Q: What surface does this antibody fragment cover?

A: It covers acidic strands, a loop and neighbouring helices on an Actinomycetota endonuclease, possibly just one domain of the enzyme. All structures and outcomes here are computed, so experiments could tell a different story.

Q: The target sequence is: MNATTTITSKAHAAVRRYLEIKGYAVVEDGWAHGQDAVDFIARDGDALVFITTQVRDNVGEGIPEIARDRKAFERIAAAYLTDADITDCAVRLDTVSLLVIGNDRALLKHHINALGEVG

The starting antibody, numbered sequentially along each chain, is: VH: EVKLVESGGDLVKPGGSLKLSCAASGFTISDYIMSWVRQTPDKRLEWVATIRYDGGGTYYPDSVKGRFTISRDNAKNTLYLQMSSLKSEDTAMYYCARRRYFSFGALDYWGQGTTVTVSS VL: DIELTQSPSSLTVTAGEKVTMSCKSSQSLYLSGTSKNTLTWYQQKPGQPPKLLIYWASTRYSGVPDRFTGSGSGRDFTLTISSVQAEDLAVYYCQNYYGSRATFGAGTKLELK

The two are predicted to dock like this:
Amino acid sequence: MNATTTITSKAHAAVRRYLEIKGYAVVEDGWAHGQDAVDFIARDGDALVFITTQVRDNVGEGIPEIARDRKAFERIAAAYLTDADITDCAVRLDTVSLLVIGNDRALLKHHINALGEVG
Amino acid sequence: EVKLVESGGDLVKPGGSLKLSCAASGFTISDYIMSWVRQTPDKRLEWVATIRYDGGGTYYPDSVKGRFTISRDNAKNTLYLQMSSLKSEDTAMYYCARRRYFSFGALDYWGQGTTVTVSS
Amino acid sequence: DIELTQSPSSLTVTAGEKVTMSCKSSQSLYLSGTSKNTLTWYQQKPGQPPKLLIYWASTRYSGVPDRFTGSGSGRDFTLTISSVQAEDLAVYYCQNYYGSRATFGAGTKLELK
Repeated sequence: MNATTTITSKAHAAVRRYLEIKGYAVVEDGWAHGQDAVDFIARDGDALVFITTQVRDNVGEGIPEIARDRKAFERIAAAYLTDADITDCAVRLDTVSLLVIGNDRALLKHHINALGEVG
Repeated sequence: EVKLVESGGDLVKPGGSLKLSCAASGFTISDYIMSWVRQTPDKRLEWVATIRYDGGGTYYPDSVKGRFTISRDNAKNTLYLQMSSLKSEDTAMYYCARRRYFSFGALDYWGQGTTVTVSS
Repeated sequence: DIELTQSPSSLTVTAGEKVTMSCKSSQSLYLSGTSKNTLTWYQQKPGQPPKLLIYWASTRYSGVPDRFTGSGSGRDFTLTISSVQAEDLAVYYCQNYYGSRATFGAGTKLELK
């Protein structure tokens, strides 16, 4: 099991900008309920996208892989929809991995609809 | 430098309305989730409104929902709180505050506050 | 809703002493996926707005002296000042953000003899 990588202010801001460039409207910057959390919640058209991230600065280990926990996603998505009083909304989980390779350089991998993929 | 300056606090009668402003400088207000927090005379802090990024909406506790409206004007770099149907329990110092990136709700900059007094 | 209970309501100490104060949550604030707790501490000096002191229960905000230490997990959290200085005279508040709602403790007032 890989250690949890702490996202820095620069890396978190870079992921947010990336999501905005891809046409996502970021609506939450870290959201938690119970023991579950996501790093972003964003709209992609009519869908509400829950986004988990991992940041690594050890180039030798490559781009980090993010665990895809279906039960945790289902719990936090249900909690958010109830809290925001949202009905009839498509939801999905995306993952964004960031490998920092320089002061202002990083490699990014975005898995859209990560629970719909066979890993 | 990051700076938040609230204005518009006043003495009002119960049932009245008031609009508070918060001028932001040193950062772009649309890049941050913004909140209003009030401090009542007994020094308790109470969250009263949050405006999320564009498209994310607004949130309020039950104590002010339906009476208060948070908004912003990104071109003026200004946050607002429209208050209506004011009650004596709304008497407080009102702060605007900026939410820190990825902190689960920590507020890293606060203004100096503006005082609202609701009294007959 | 989450309730935060701070104790004691006030403390009077001598400069240079170690001070501890408590914040207890009605529900666990621990996030198992991140190993973080969603507990924040603020300092409010007389006549000033609150200032961010510690977030994630134990992470000092930029510019905060290392004599301030946040600790605890789950439901029980402590703010420690290892050697109190005159400028530390303030009210200290804990805060949590849960389910789009923010909750503050009632505060602990620190006074110097």

What does heavy Asp31Phe/Arg52Pro do?

A: Predicted binding is weaker, with no reliable placement on the target. In the parent, heavy Asp31 makes a backbone hydrogen bond to target Arg16, while heavy Arg52 salt-bridges target Glu28 and hydrogen-bonds to its Tyr80. Proline cannot replace those arginine bonds, though either change could be responsible.

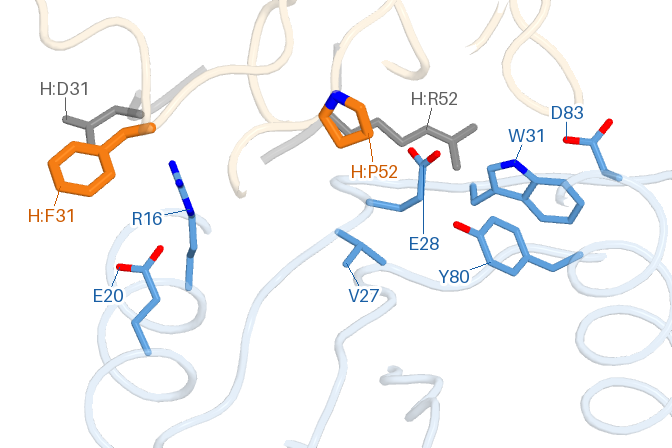
Heavy Asp31Phe/Arg52Pro overlaid on the parent's pose, with old side chains gray, new ones orange, and target residues including Arg16, Glu28 and Tyr80 blue. Here and below, any dashes link polar atoms that lie close in one sampled model; only those that persist from model to model count as bonds in the text.

Q: And heavy Phe104Tyr/light Gly99Arg?

A: This variant is predicted to bind more weakly, and its position is uncertain. Heavy Phe104 originally rests against target Gly30, Trp31, Ala32 and Ala37, and light Gly99 grazes the same loop. Either larger residue might crowd it.

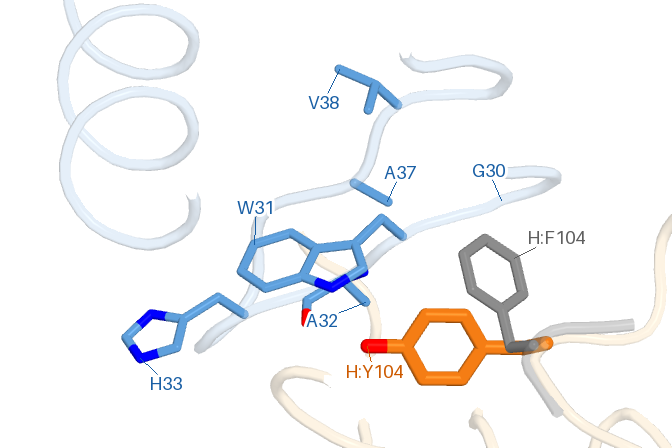
Heavy Phe104Tyr overlaid on the parent's pose, near target Trp31, Ala32 and Ala37.

Q: What about heavy Phe104Pro alone?

A: Modelled binding weakens, and no dependable complex emerges. Proline probably cannot cover the target's Gly30 to Ala32 stretch as the aromatic ring does, and it restricts the antibody backbone.

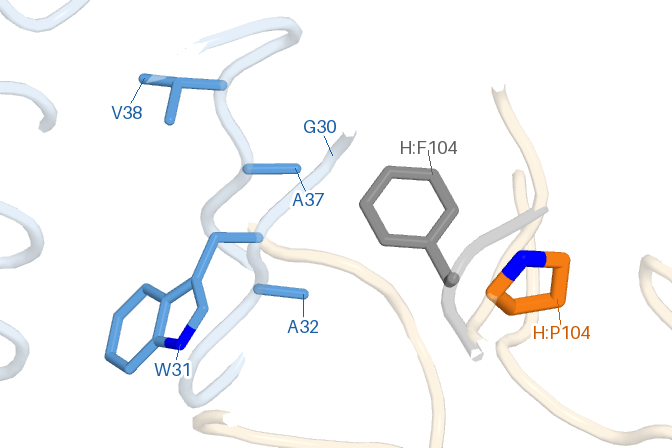
Heavy Phe104Pro superimposed on the parent's pose, beside target Gly30, Trp31 and Ala32.

Q: How does heavy Phe104Leu fare?

A: Expected binding is weaker, and the new contacts cannot be trusted. Leucine is also hydrophobic, which suggests that this patch needs phenylalanine's size or flat shape.

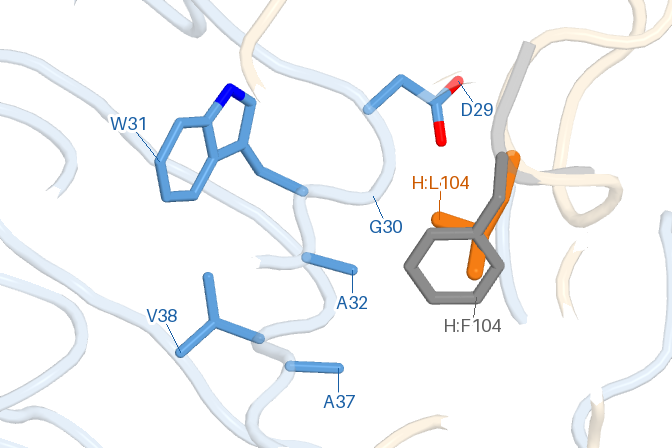
Heavy Phe104Leu laid onto the parent's pose, near target Gly30, Trp31 and Ala37.

Q: What happens with heavy Tyr59Arg?

A: Predicted binding is much stronger, and this variant becomes the parent. Tyrosine lies against target Ala84; arginine keeps that contact and adds a salt bridge to target Asp83. The charge pairing likely outweighs heavy Arg52 losing its contacts with target Val27 and Tyr80.

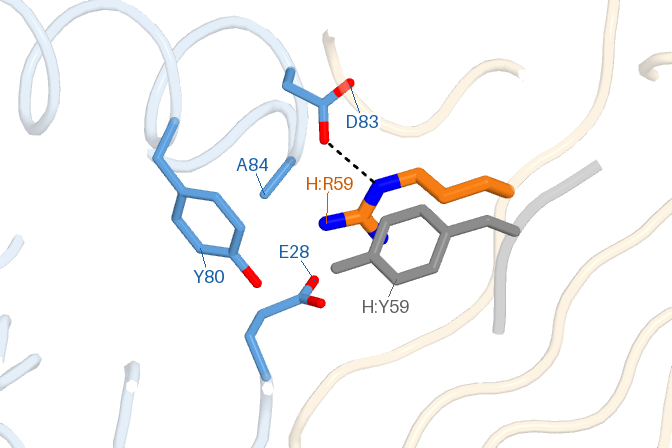
Heavy Tyr59Arg with target Glu28, Tyr80, Asp83 and Ala84.

Q: And heavy Phe102Tyr/light Leu31Met?

A: The prediction is weaker binding. Heavy Tyr102 stays against target His12, leaves target Thr8 and hydrogen-bonds to target Asp39. Light Met31 keeps target Ala32 and Gln35 while also reaching target Gly34. These contacts do not explain the decline.

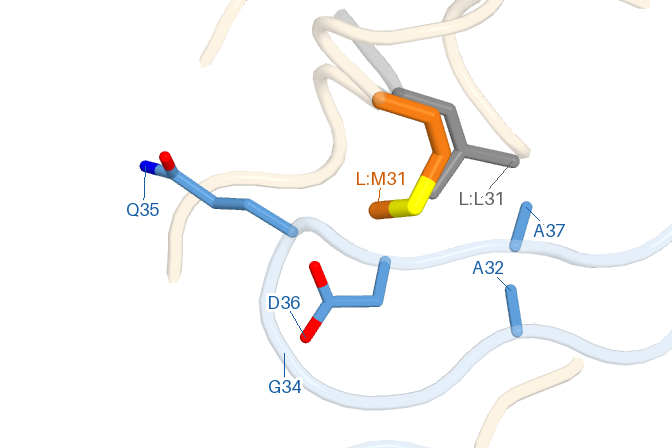
Light Leu31Met beside target Ala32, Gly34, Gln35 and Ala37.

Q: What does light Tyr98Leu do?

A: It weakens predicted binding. Tyrosine lies along target His33 and Gly34 and hydrogen-bonds to the latter's backbone. Leucine touches target Ala32 instead and has no polar tip, so the missing bond is a plausible cause.

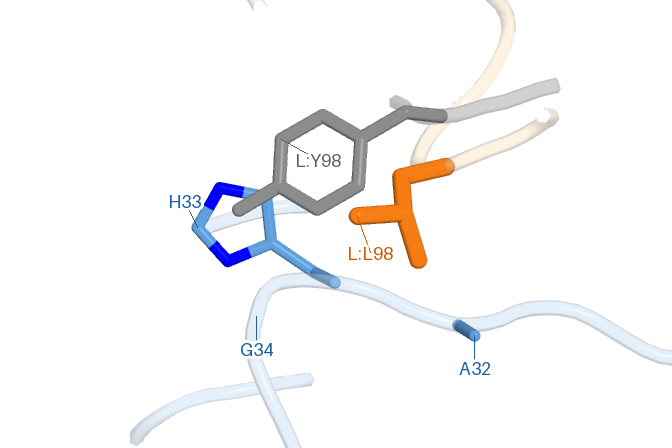
Light Tyr98Leu with target Ala32, His33 and Gly34.

Q: How about light Gly99Lys?

A: Computed binding is far weaker, with no convincing bound arrangement. Glycine brushes target Trp31, Ala32 and Asp83. Despite the nearby acid, there may be no room for a long side chain, which also fits the earlier arginine variant here.

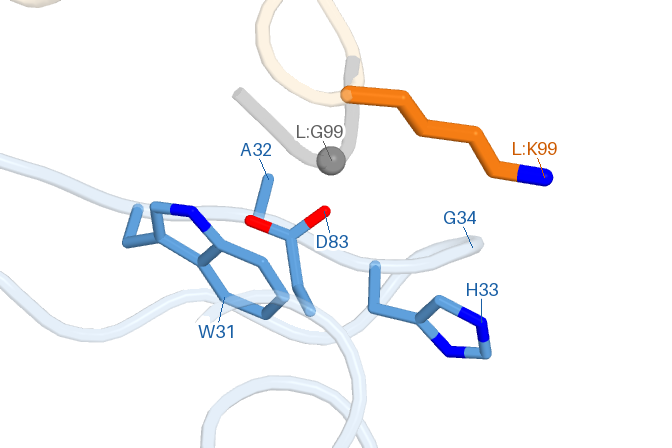
Light Gly99Lys near target Trp31, Ala32 and Asp83.

Q: And heavy Gly55Leu/light Ser100Asn?

A: Together they give weaker predicted binding. Heavy Leu55 settles against target Arg43, which glycine hardly reaches, and light Asn100 preserves serine's hydrogen bonds to target Trp31 and Asp83. Nothing in these contacts accounts for the loss.

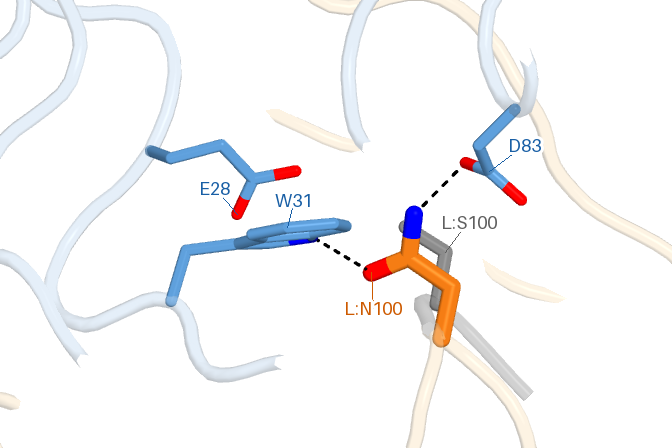
Light Ser100Asn with target Glu28, Trp31 and Asp83.

Q: What comes of heavy Tyr101Arg/light Thr34Arg?

A: Binding is predicted to be stronger, making this the parent. Light Thr34 has no lasting contact, whereas arginine salt-bridges target Asp39 and hydrogen-bonds to the backbone of target Ala37. Heavy Arg101 presses on target Asp29, which tyrosine only skims, but brings a like charge near target Arg16. The new salt bridge may drive the gain, though neither change is tested alone.

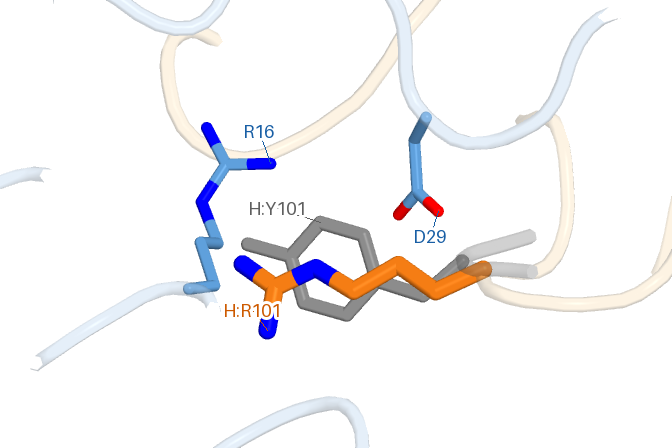
Heavy Tyr101Arg beside target Arg16 and Asp29.

Q: And heavy Gly56Ser/light Arg34Tyr?

A: Modelled binding is weaker. Light Tyr34 touches target Ile7 and bonds to the backbone of target Val38, but offers target Asp39 only a neutral hydrogen bond. Heavy position 56 makes little contact either way, so the lost salt bridge is the likelier cause.

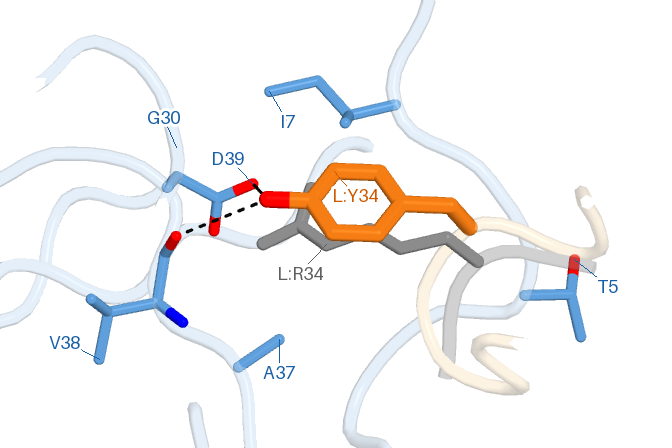
Light Arg34Tyr near target Ile7, Val38 and Asp39, with the parent laid onto the variant's pose.

Q: What about heavy Arg59Tyr/Phe104Tyr?

A: Predicted binding becomes much weaker, and the antibody shifts. Heavy Tyr59 loses the salt bridge to target Asp83, while heavy Tyr104 leaves the patch around target Trp31 and merely grazes target Asp29. Heavy Tyr53 also loses its hydrogen bond to that aspartate. Both changes may contribute.

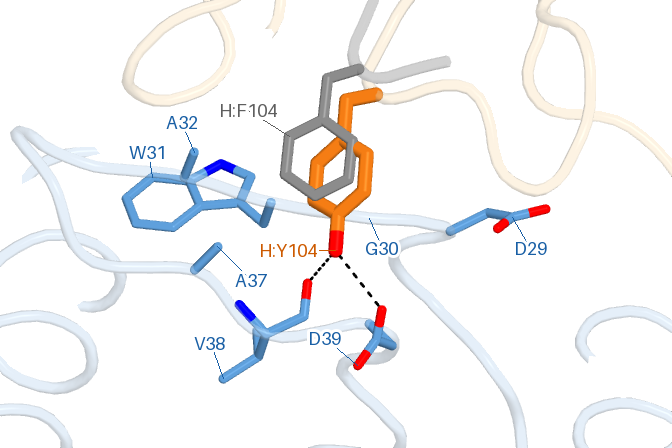
Heavy Phe104Tyr with target Asp29, Gly30, Trp31 and Ala37.

Q: How does light Tyr55Lys/Tyr98Lys fare?

A: It strengthens predicted binding and becomes the parent. Light Lys98 gives up the ring's packing but, unlike leucine, keeps the hydrogen bond to the backbone of target Gly34. Light position 55, in the framework, only skims target Thr5 before and after. Heavy Phe102 gains a backbone hydrogen bond with target Asp29. Added positive charge may suit this acidic surface, but the two lysines' effects cannot be separated.

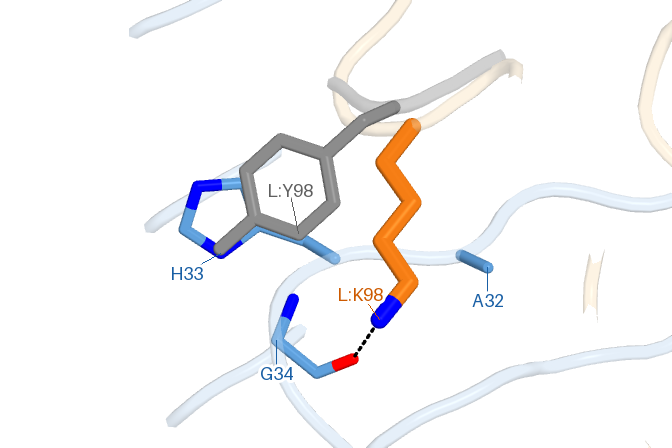
Light Tyr98Lys beside target Ala32, His33 and Gly34.

Q: What does heavy Arg52Thr do?

A: Expected binding is far weaker. Threonine touches target Val27 but loses arginine's salt bridge to target Glu28. Heavy Arg59 picks up that glutamate, apparently without compensating, and the bonds to the target backbone at Asp29 and Gly34 disappear.

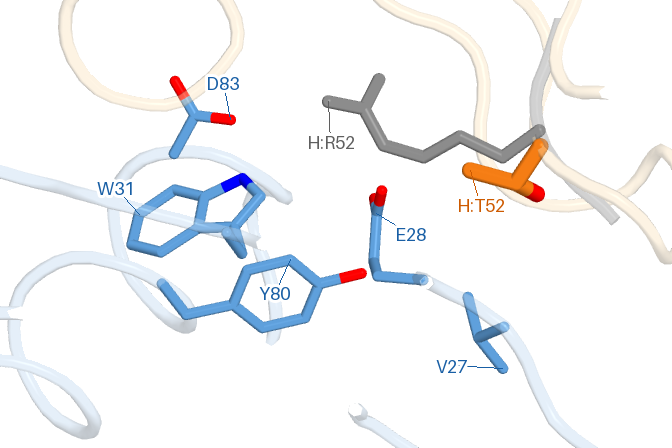
Heavy Arg52Thr with target Val27, Glu28 and Tyr80.

Q: And heavy Phe104Ile?

A: Much weaker binding is predicted, with no trustworthy placement. Branched isoleucine presumably cannot reproduce the ring's fit against target Gly30, Trp31, Ala32 and Ala37, echoing the leucine variant.

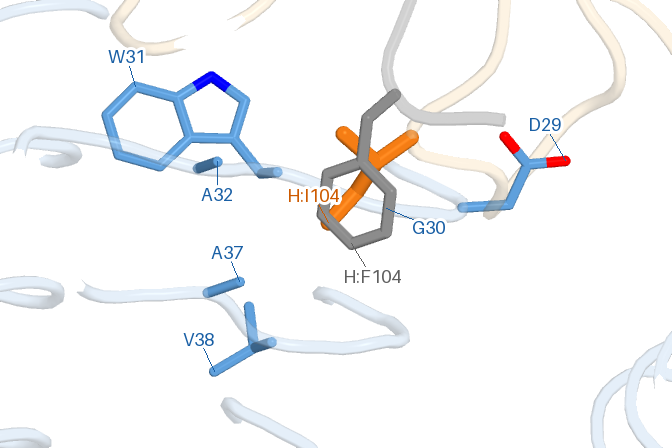
Heavy Phe104Ile overlaid on the parent's pose, near target Gly30, Trp31 and Ala37.

Q: What happens with heavy Ile33His?

A: Computed binding is much weaker, and the complex is uncertain. Isoleucine only lightly touches target Val27, Glu28 and Asp29, so lost contacts explain little. A polar ring might disturb the neighbouring antibody side chains.

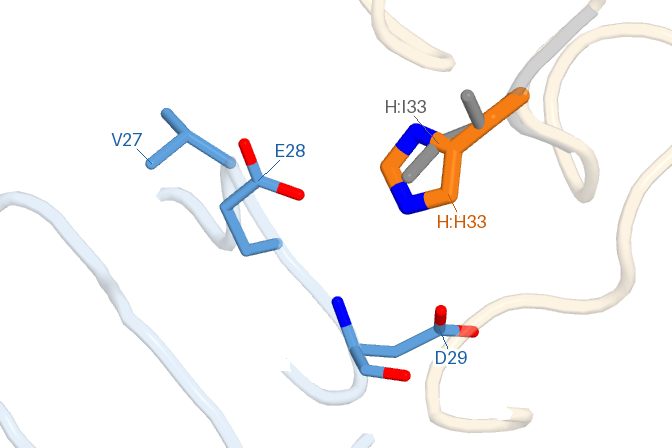
Heavy Ile33His superimposed on the parent's pose, beside target Val27, Glu28 and Asp29.

Q: Which design is best overall?

A: The one carrying heavy Tyr59Arg/Tyr101Arg and light Thr34Arg/Tyr55Lys/Tyr98Lys, whose predicted binding is far stronger than the starting antibody's. Its sequence is: VH: EVKLVESGGDLVKPGGSLKLSCAASGFTISDYIMSWVRQTPDKRLEWVATIRYDGGGTRYPDSVKGRFTISRDNAKNTLYLQMSSLKSEDTAMYYCARRRRFSFGALDYWGQGTTVTVSS VL: DIELTQSPSSLTVTAGEKVTMSCKSSQSLYLSGRSKNTLTWYQQKPGQPPKLLIKWASTRYSGVPDRFTGSGSGRDFTLTISSVQAEDLAVYYCQNYKGSRATFGAGTKLELK

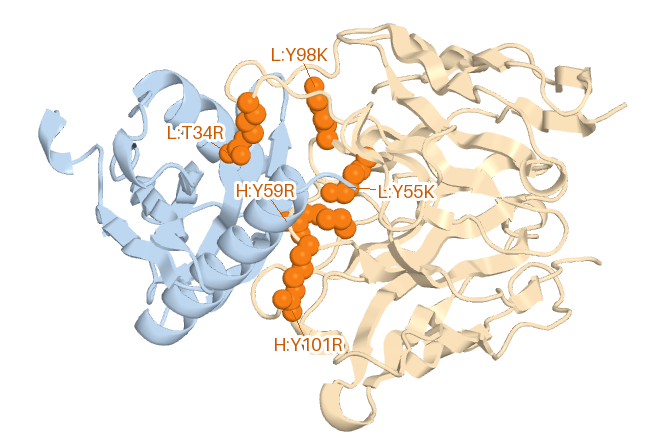
The final complex, with the target pale blue, the antibody pale orange and the changed side chains as orange spheres.

Q: What does this target want from a binder?

A: The predictions favor arginines paired with its acids: heavy 52 and 99 with target Glu28, heavy 59 with target Asp83, and light 34 with target Asp39. Single changes support heavy 52 and 59 most directly. Along the target's loop, they favor phenylalanine at heavy 104, glycine at light 99, and a hydrogen-bond donor at light 98 long enough to reach target Gly34. Heavy Tyr53, never varied, covers target Arg16 and Val26 through Asp29.

They argue against breaking those salt bridges, replacing heavy Phe104 even with another hydrophobic residue, or putting histidine at heavy 33. Positive charge appears useful only where it fits, and a long basic side chain at light 99 is best avoided.